# Fitting a nanobody to a DUF86 domain-containing protein

The target is a DUF86 domain-containing protein. Its binding site is a helical surface where hydrophobic side chains lie among charged ones.

Target sequence: MERNDRIYVLHAVDAAEKALEISGRIQRKDLDSDEIYGLALIRLLEIIGEAANLVSADFQEKYPAIPWKHMISMRNRLIHGYFDINYDIVWDTVKNDLPPLIKSLKQALK

Starting nanobody: QVQLVETGGGLVQAGGSLRLSCAASGNISSIFLTGWFRQAPGKQRELVAAIFEGGDPGYADSVKGRFTISRDNTKGSVYLQMNSLKPEDTAVYYCAALTISSSGNVNLYWGRGTQVTVSS

Computed backbone of the complex, before any changes:
Amino acid sequence: MERNDRIYVLHAVDAAEKALEISGRIQRKDLDSDEIYGLALIRLLEIIGEAANLVSADFQEKYPAIPWKHMISMRNRLIHGYFDINYDIVWDTVKNDLPPLIKSLKQALK
Amino acid sequence: QVQLVETGGGLVQAGGSLRLSCAASGNISSIFLTGWFRQAPGKQRELVAAIFEGGDPGYADSVKGRFTISRDNTKGSVYLQMNSLKPEDTAVYYCAALTISSSGNVNLYWGRGTQVTVSS
């Protein structure tokens, strides 16, 4: 495994795990009342996409089951502008998409 | 543990400018996100601007193009430059920081707020 690719995959895992930690401490309704949590979740999703975008094409081809394009575009699907946010989609992305993503990324690190 | 102190509020004529400062102390390396919020009398507190470690700043539509959030990387201070102020900008402005520790613990800290009053 290329040293740089491994570092970027570790960054994506770290960001995803942090997003799950935040979502586990709050309820969906807290995104409406305490916008700072929604901001944090969106930034963590951006970090996942930034990390995936830095992973080499060769590494991405080696692990085609990992949804690289979905990771890269994750922020764009959730918002168009920081304050035009669909918090239902943010919440669902974190709760439903990140756990299997973490599993797949960790398999690539073995 | 993070402590936040806002300064720079005051009274200004419409069309004028103010610069708010948020001084952070304590475990500032754990700060993931700093935001400026404001609360006008009888209204809900609203997000005005935010800045992330390593990320671009974001702004509410009502202030975009007039306000600029920035950070002094050496001191960890965060600033809000407010230009072309309107009476509608009158509020108490709060700095808030969300921290994420190396162990994943999440905490939210608020400053005491600073009053901004824009007269017509």

Every structure and binding outcome here comes from prediction, not from measurement. Residues are numbered sequentially along each chain, not by an antibody scheme.

At the start, the binder's Phe32 and Leu33, in CDR1, cover a patch around the target's Ala40. CDR2 and the framework meet the target's Leu39, while CDR3 reaches from Ile36 and Tyr37 to Lys18 and Arg25.

## CDR2 and the surface around Leu39

Is Ala50→Asn, in CDR2, a predicted gain, loss or wash? A gain. Alanine only grazes the target's Leu39, whereas the longer asparagine rests against it, probably filling a small gap. Although the binder's Leu98 loses contact with the target's Ala40, this mutant becomes the running best.

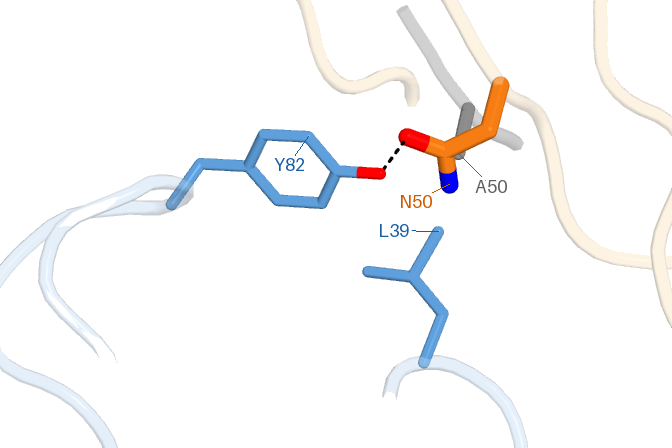
Ala50→Asn is shown with the old side chain in gray, the new one in orange, and the target's Leu39 and Tyr82 in blue. Only one of the repeated predictions is pictured each time, with dashes for its possible hydrogen bonds; some don't hold up in repeat predictions, and the text doesn't count them.

Is the Tyr59→Ser mutant predicted to be a stronger binder? No, it should bind about as well. Neither side chain at this CDR2 position keeps contact with the target, which may explain why the ring is dispensable. Tyr59 stays.

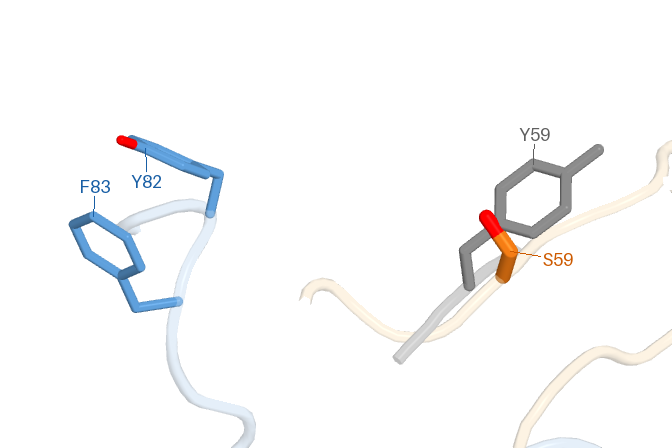
Tyr59→Ser, with the target's Tyr82 and Phe83.

How does Gly58→Leu, next door, affect modelled binding? Very negatively. Glycine has no lasting target contact, and leucine merely brushes the target's Leu39, while the binder's Leu98 regains Ala40. These contacts do not explain so large a loss. The backbone may need glycine's flexibility or small size, and Gly58 is kept.

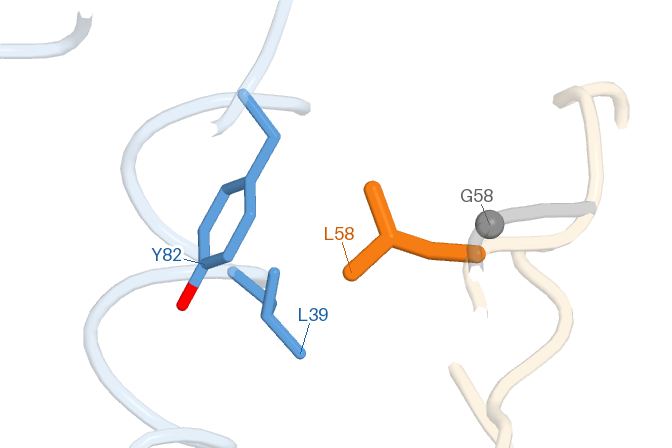
Gly58→Leu, with the target's Leu39 and Tyr82.

## Hydrophobic contacts across the loops

Is the nanobody expected to bind worse than the running best after Val106→Tyr? Yes, far worse. This CDR3 valine nestles against the target's Glu21, Ile22 and Arg25, and its backbone hydrogen-bonds to Arg25. The mutant cannot be placed reliably on the target, suggesting that the ring is too bulky here, and it is dropped.

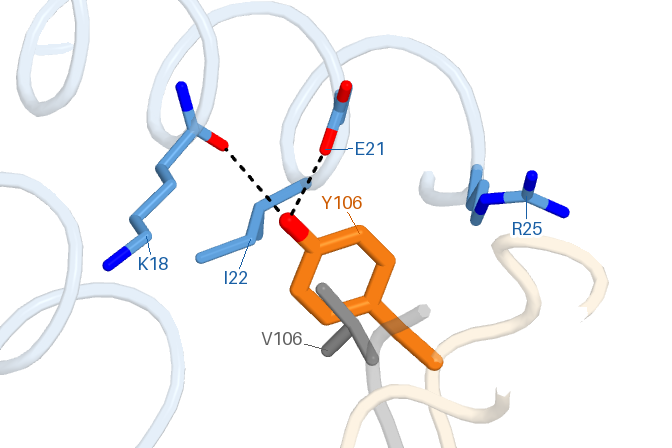
Val106→Tyr, with the target's Lys18, Glu21, Ile22 and Arg25.

Does predicted binding get better or worse with Leu33→Phe, in CDR1? Worse, most likely. Leucine touches the target's Ile36 and Ala40, but phenylalanine retains only Ile36. The binder shifts, and its Asn50 leaves the target's Leu39, as though the rigid ring had pushed the surfaces out of register. Leucine remains.

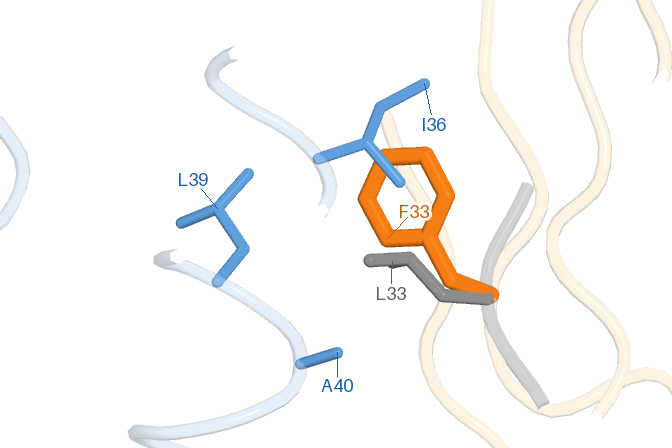
Leu33→Phe, with the target's Ile36, Leu39 and Ala40.

What should we expect of Phe32→Glu, relative to the running best? Binding is likely to be severely impaired. The CDR1 ring lies on the target's Ala40, Arg43 and Leu44, and with glutamate no dependable complex emerges. Despite the nearby arginine, burying a charge on this largely nonpolar patch is probably costly. The edit is discarded.

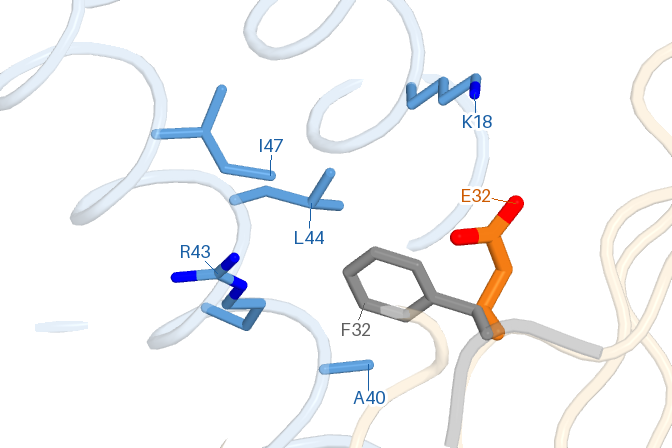
Phe32→Glu, with the target's Ala40, Arg43, Leu44 and nearby residues.

Are Phe32→Leu, Tyr59→Ile and Ile100→Ser together a computed gain, loss or wash? A large loss. Leu32 holds none of the ring's contacts, and position 59 still makes none. In CDR3, Ser100 hydrogen-bonds to the target's Lys18 where isoleucine packed against it. The binder's Leu98 and Val106 also lose their packing with the target's Tyr37 and Arg25, respectively. Removing the Phe32 ring is a plausible cause, but the edits cannot be separated, and none is kept.

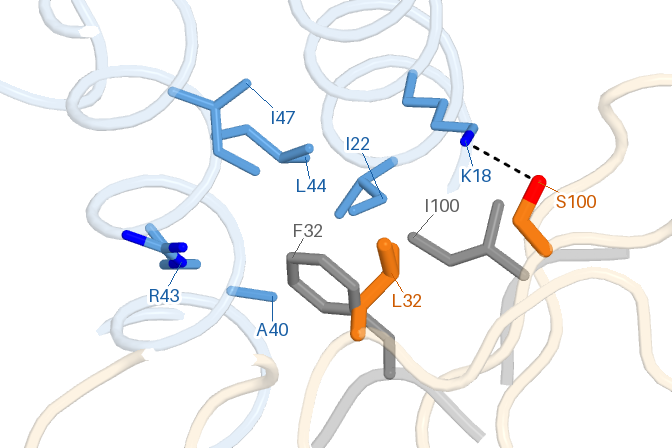
Phe32→Leu and Ile100→Ser, with target residues including Lys18, Ala40, Arg43 and Leu44.

Does Tyr59→Phe make a stronger binder in the model? No, it binds about as well. Removing the hydroxyl leaves this CDR2 ring as uninvolved with the target as before, and the running best is unchanged.

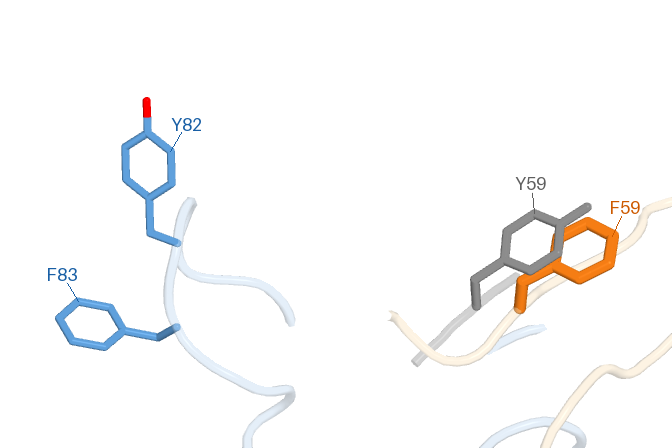
Tyr59→Phe, with the target's Tyr82 and Phe83.

## CDR3 and the helix around Lys18

How is predicted binding affected by Ile100→Leu? It isn't, really. Leucine preserves isoleucine's contact with the target's Lys18 and also reaches Ile22. The isomers seem to do much the same job, so an added contact need not mean an improvement. Ile100 stays.

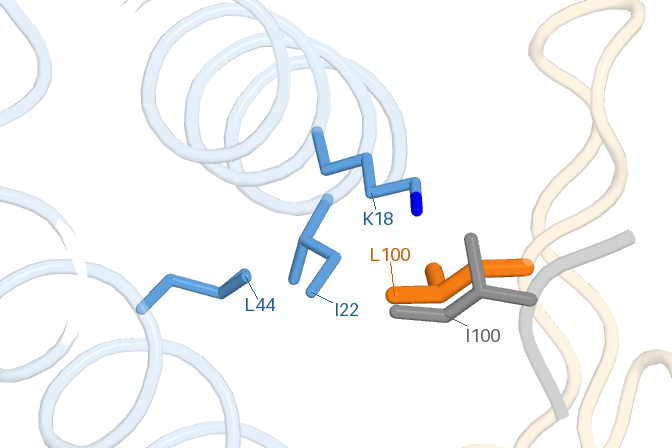
Ile100→Leu, with the target's Lys18, Ile22 and Leu44.

Is modelled binding worse than the running best's after Gly104→Tyr? No, it is better. Glycine scarcely reaches the target's Glu21. Tyrosine lies across Glu17, Lys18 and Glu21 and hydrogen-bonds to Asp14. Charged side chains have nonpolar stems, so a ring tipped with a hydroxyl plausibly suits both aspects of this surface. The running best now carries Asn50 and Tyr104.

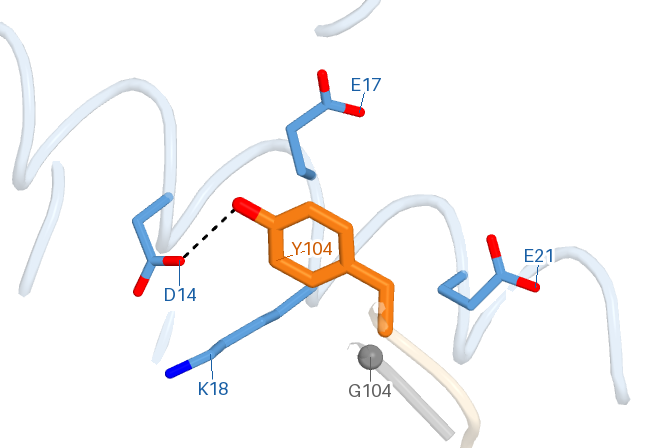
Gly104→Tyr, with the target's Asp14, Glu17, Lys18 and Glu21.

## The central patch and its rim

Is binding expected to get better or worse with Leu33→Ile? Most likely neither. This CDR1 position keeps the target's Ile36 and trades Ala40 for Leu39, apparently an even exchange between aliphatic side chains of equal size. The edit is not carried forward.

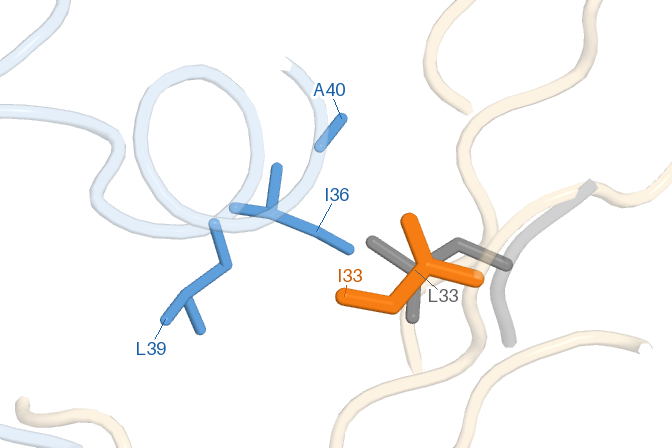
Leu33→Ile, with the target's Ile36, Leu39 and Ala40.

What is the expected outcome of Leu98→Phe, in CDR3? Binding is likely impaired relative to the running best. Phenylalanine keeps leucine's contacts with the target's Ile36 and Tyr37 and adds Ile22 and Ala40, but the binder's Leu33 loses Ala40. The larger ring may crowd its neighbor, and Leu98 is retained.

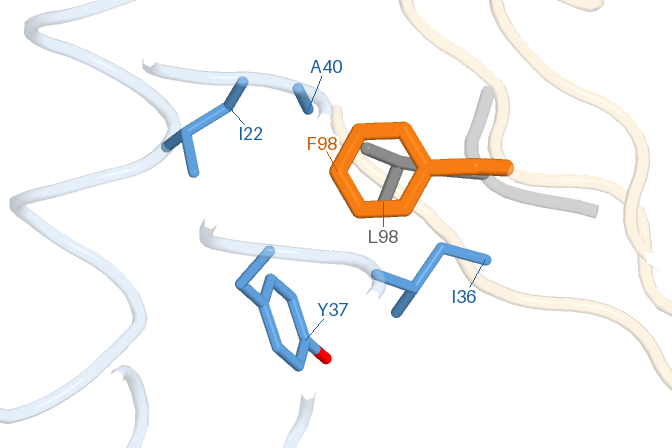
Leu98→Phe, with the target's Ile22, Ile36, Tyr37 and Ala40.

Does the prediction call Tyr104→Asp a gain, loss or wash? A loss. The hydrogen bond to the target's Asp14 disappears, along with the packing on Glu17, Lys18 and Glu21. Aspartate is probably too short, and the acidic residues may repel it. Tyr104 stays.

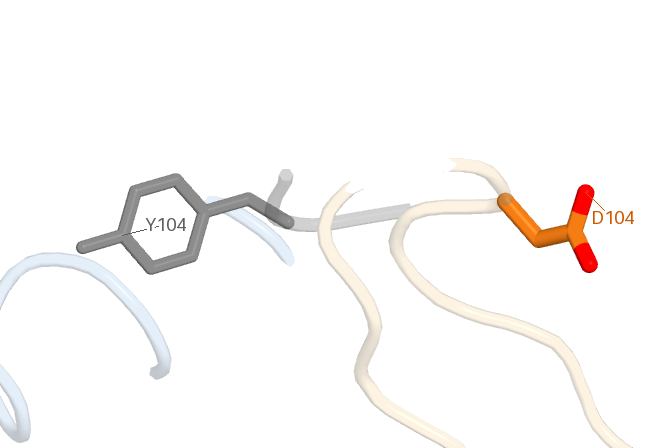
Tyr104→Asp, with the old binder laid onto the new pose and no target residue close enough to draw.

Is the Phe32→Trp mutant a stronger binder? No, it is predicted to be weaker. Tryptophan meets the target's Ala40, Arg43 and Leu44, just as phenylalanine does. Elsewhere, the target's Leu39 loses the binder's Phe52 and gains its framework Leu47. The contacts give no clear reason, though the bigger ring may disturb the surrounding fit. Phe32 remains.

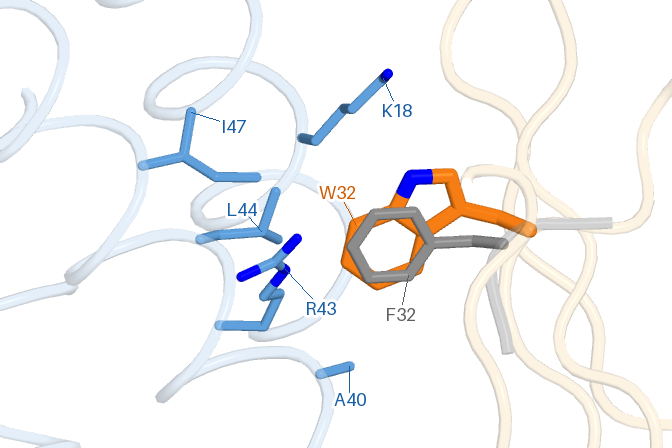
Phe32→Trp, with the target's Ala40, Arg43, Leu44 and nearby residues.

## Around Arg43 and across the loops

How do Gly54→Asp, Asp56→Val and Pro57→Ile together affect computed binding? Positively. None of these CDR2 positions previously held on to the target. Now Asp54 forms a salt bridge with the target's Arg43 and Val56 leans on the same residue, while Ile57 makes no lasting contact. The binder's Leu47 also gains the target's Leu39. Engaging both the charge and the stem of arginine could explain the gain, but no edit can be credited alone. All three join the running best.

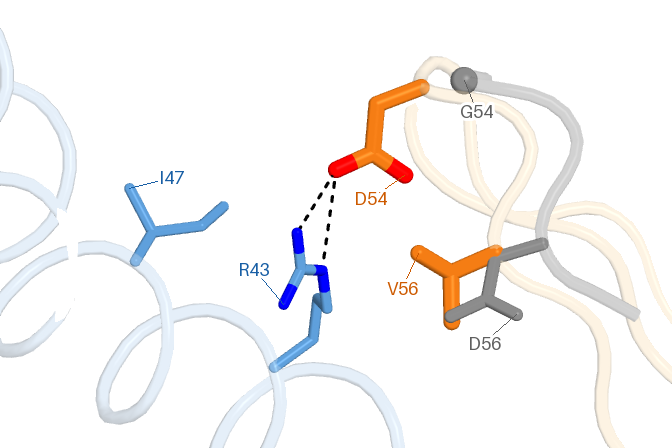
Gly54→Asp and Asp56→Val, with the target's Arg43 and Ile47.

Is the nanobody predicted to be a worse binder after Ser101→Thr? No, about the same. Neither residue at this CDR3 position steadily engages the target, so the extra methyl group seems to matter little. Serine is kept.

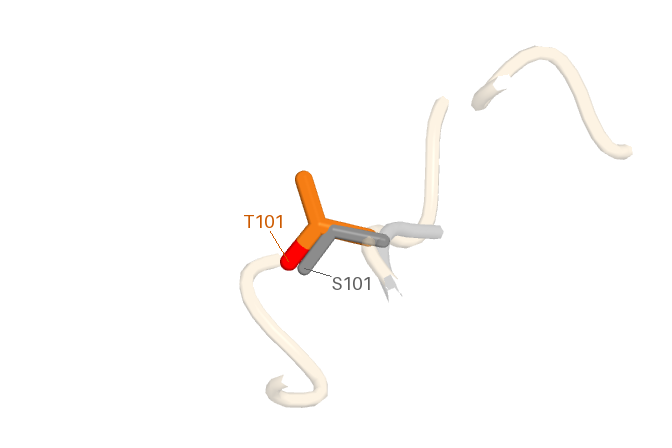
Ser101→Thr, with no target residue close enough to draw.

Does modelled binding get better or worse with Leu33→Arg? Much worse, most likely. Leucine sits on the target's Ile36 and Ala40, and the arginine mutant yields no trustworthy bound arrangement. A long, charged side chain probably fits this nonpolar spot poorly. The edit is dropped.

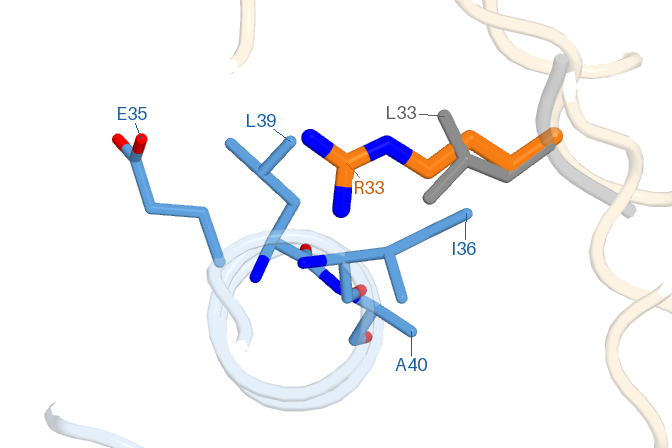
Leu33→Arg laid onto the earlier design's pose, with the target's Glu35, Ile36, Leu39 and Ala40.

## The whole interface

The best design overall carries Ala50→Asn, Gly54→Asp, Asp56→Val, Pro57→Ile and Gly104→Tyr. Its interface is modelled with confidence, and it is predicted to bind far better than the starting nanobody.

Final sequence: QVQLVETGGGLVQAGGSLRLSCAASGNISSIFLTGWFRQAPGKQRELVANIFEDGVIGYADSVKGRFTISRDNTKGSVYLQMNSLKPEDTAVYYCAALTISSSYNVNLYWGRGTQVTVSS

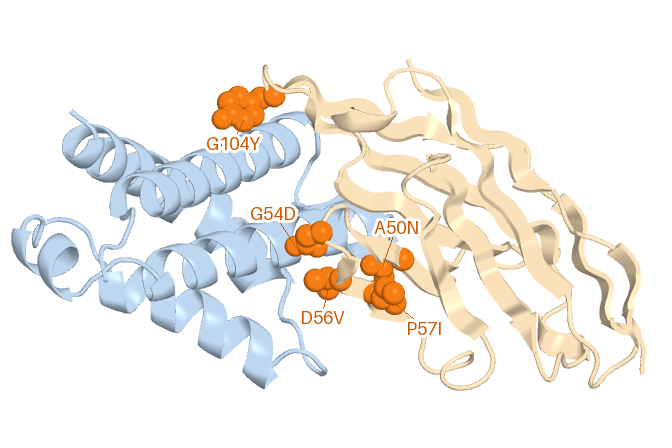
The final complex, with the target in pale blue, the binder in pale orange, and side chains that differ from the start as orange spheres.

The predictions favor a closely fitted hydrophobic center on the binder: phenylalanine at 32, leucine or isoleucine at 33, leucine at 98 and valine at 106. The binder's Phe37, Leu47, Phe52 and Leu108 add packing around the target's Ile36 and Leu39, and either isoleucine or leucine serves at 100.

Around that center, they favor Asn50 against the target's Leu39, Tyr104 along its charged helix, and Asp54, Val56 and Ile57 as a set near its Arg43. Binder positions 59 and 101 tolerate the single edits tried. The predictions argue against charge at 32 or 33, larger aromatic side chains at 32, 33, 98 or 106, aspartate at 104, and leucine in place of Gly58.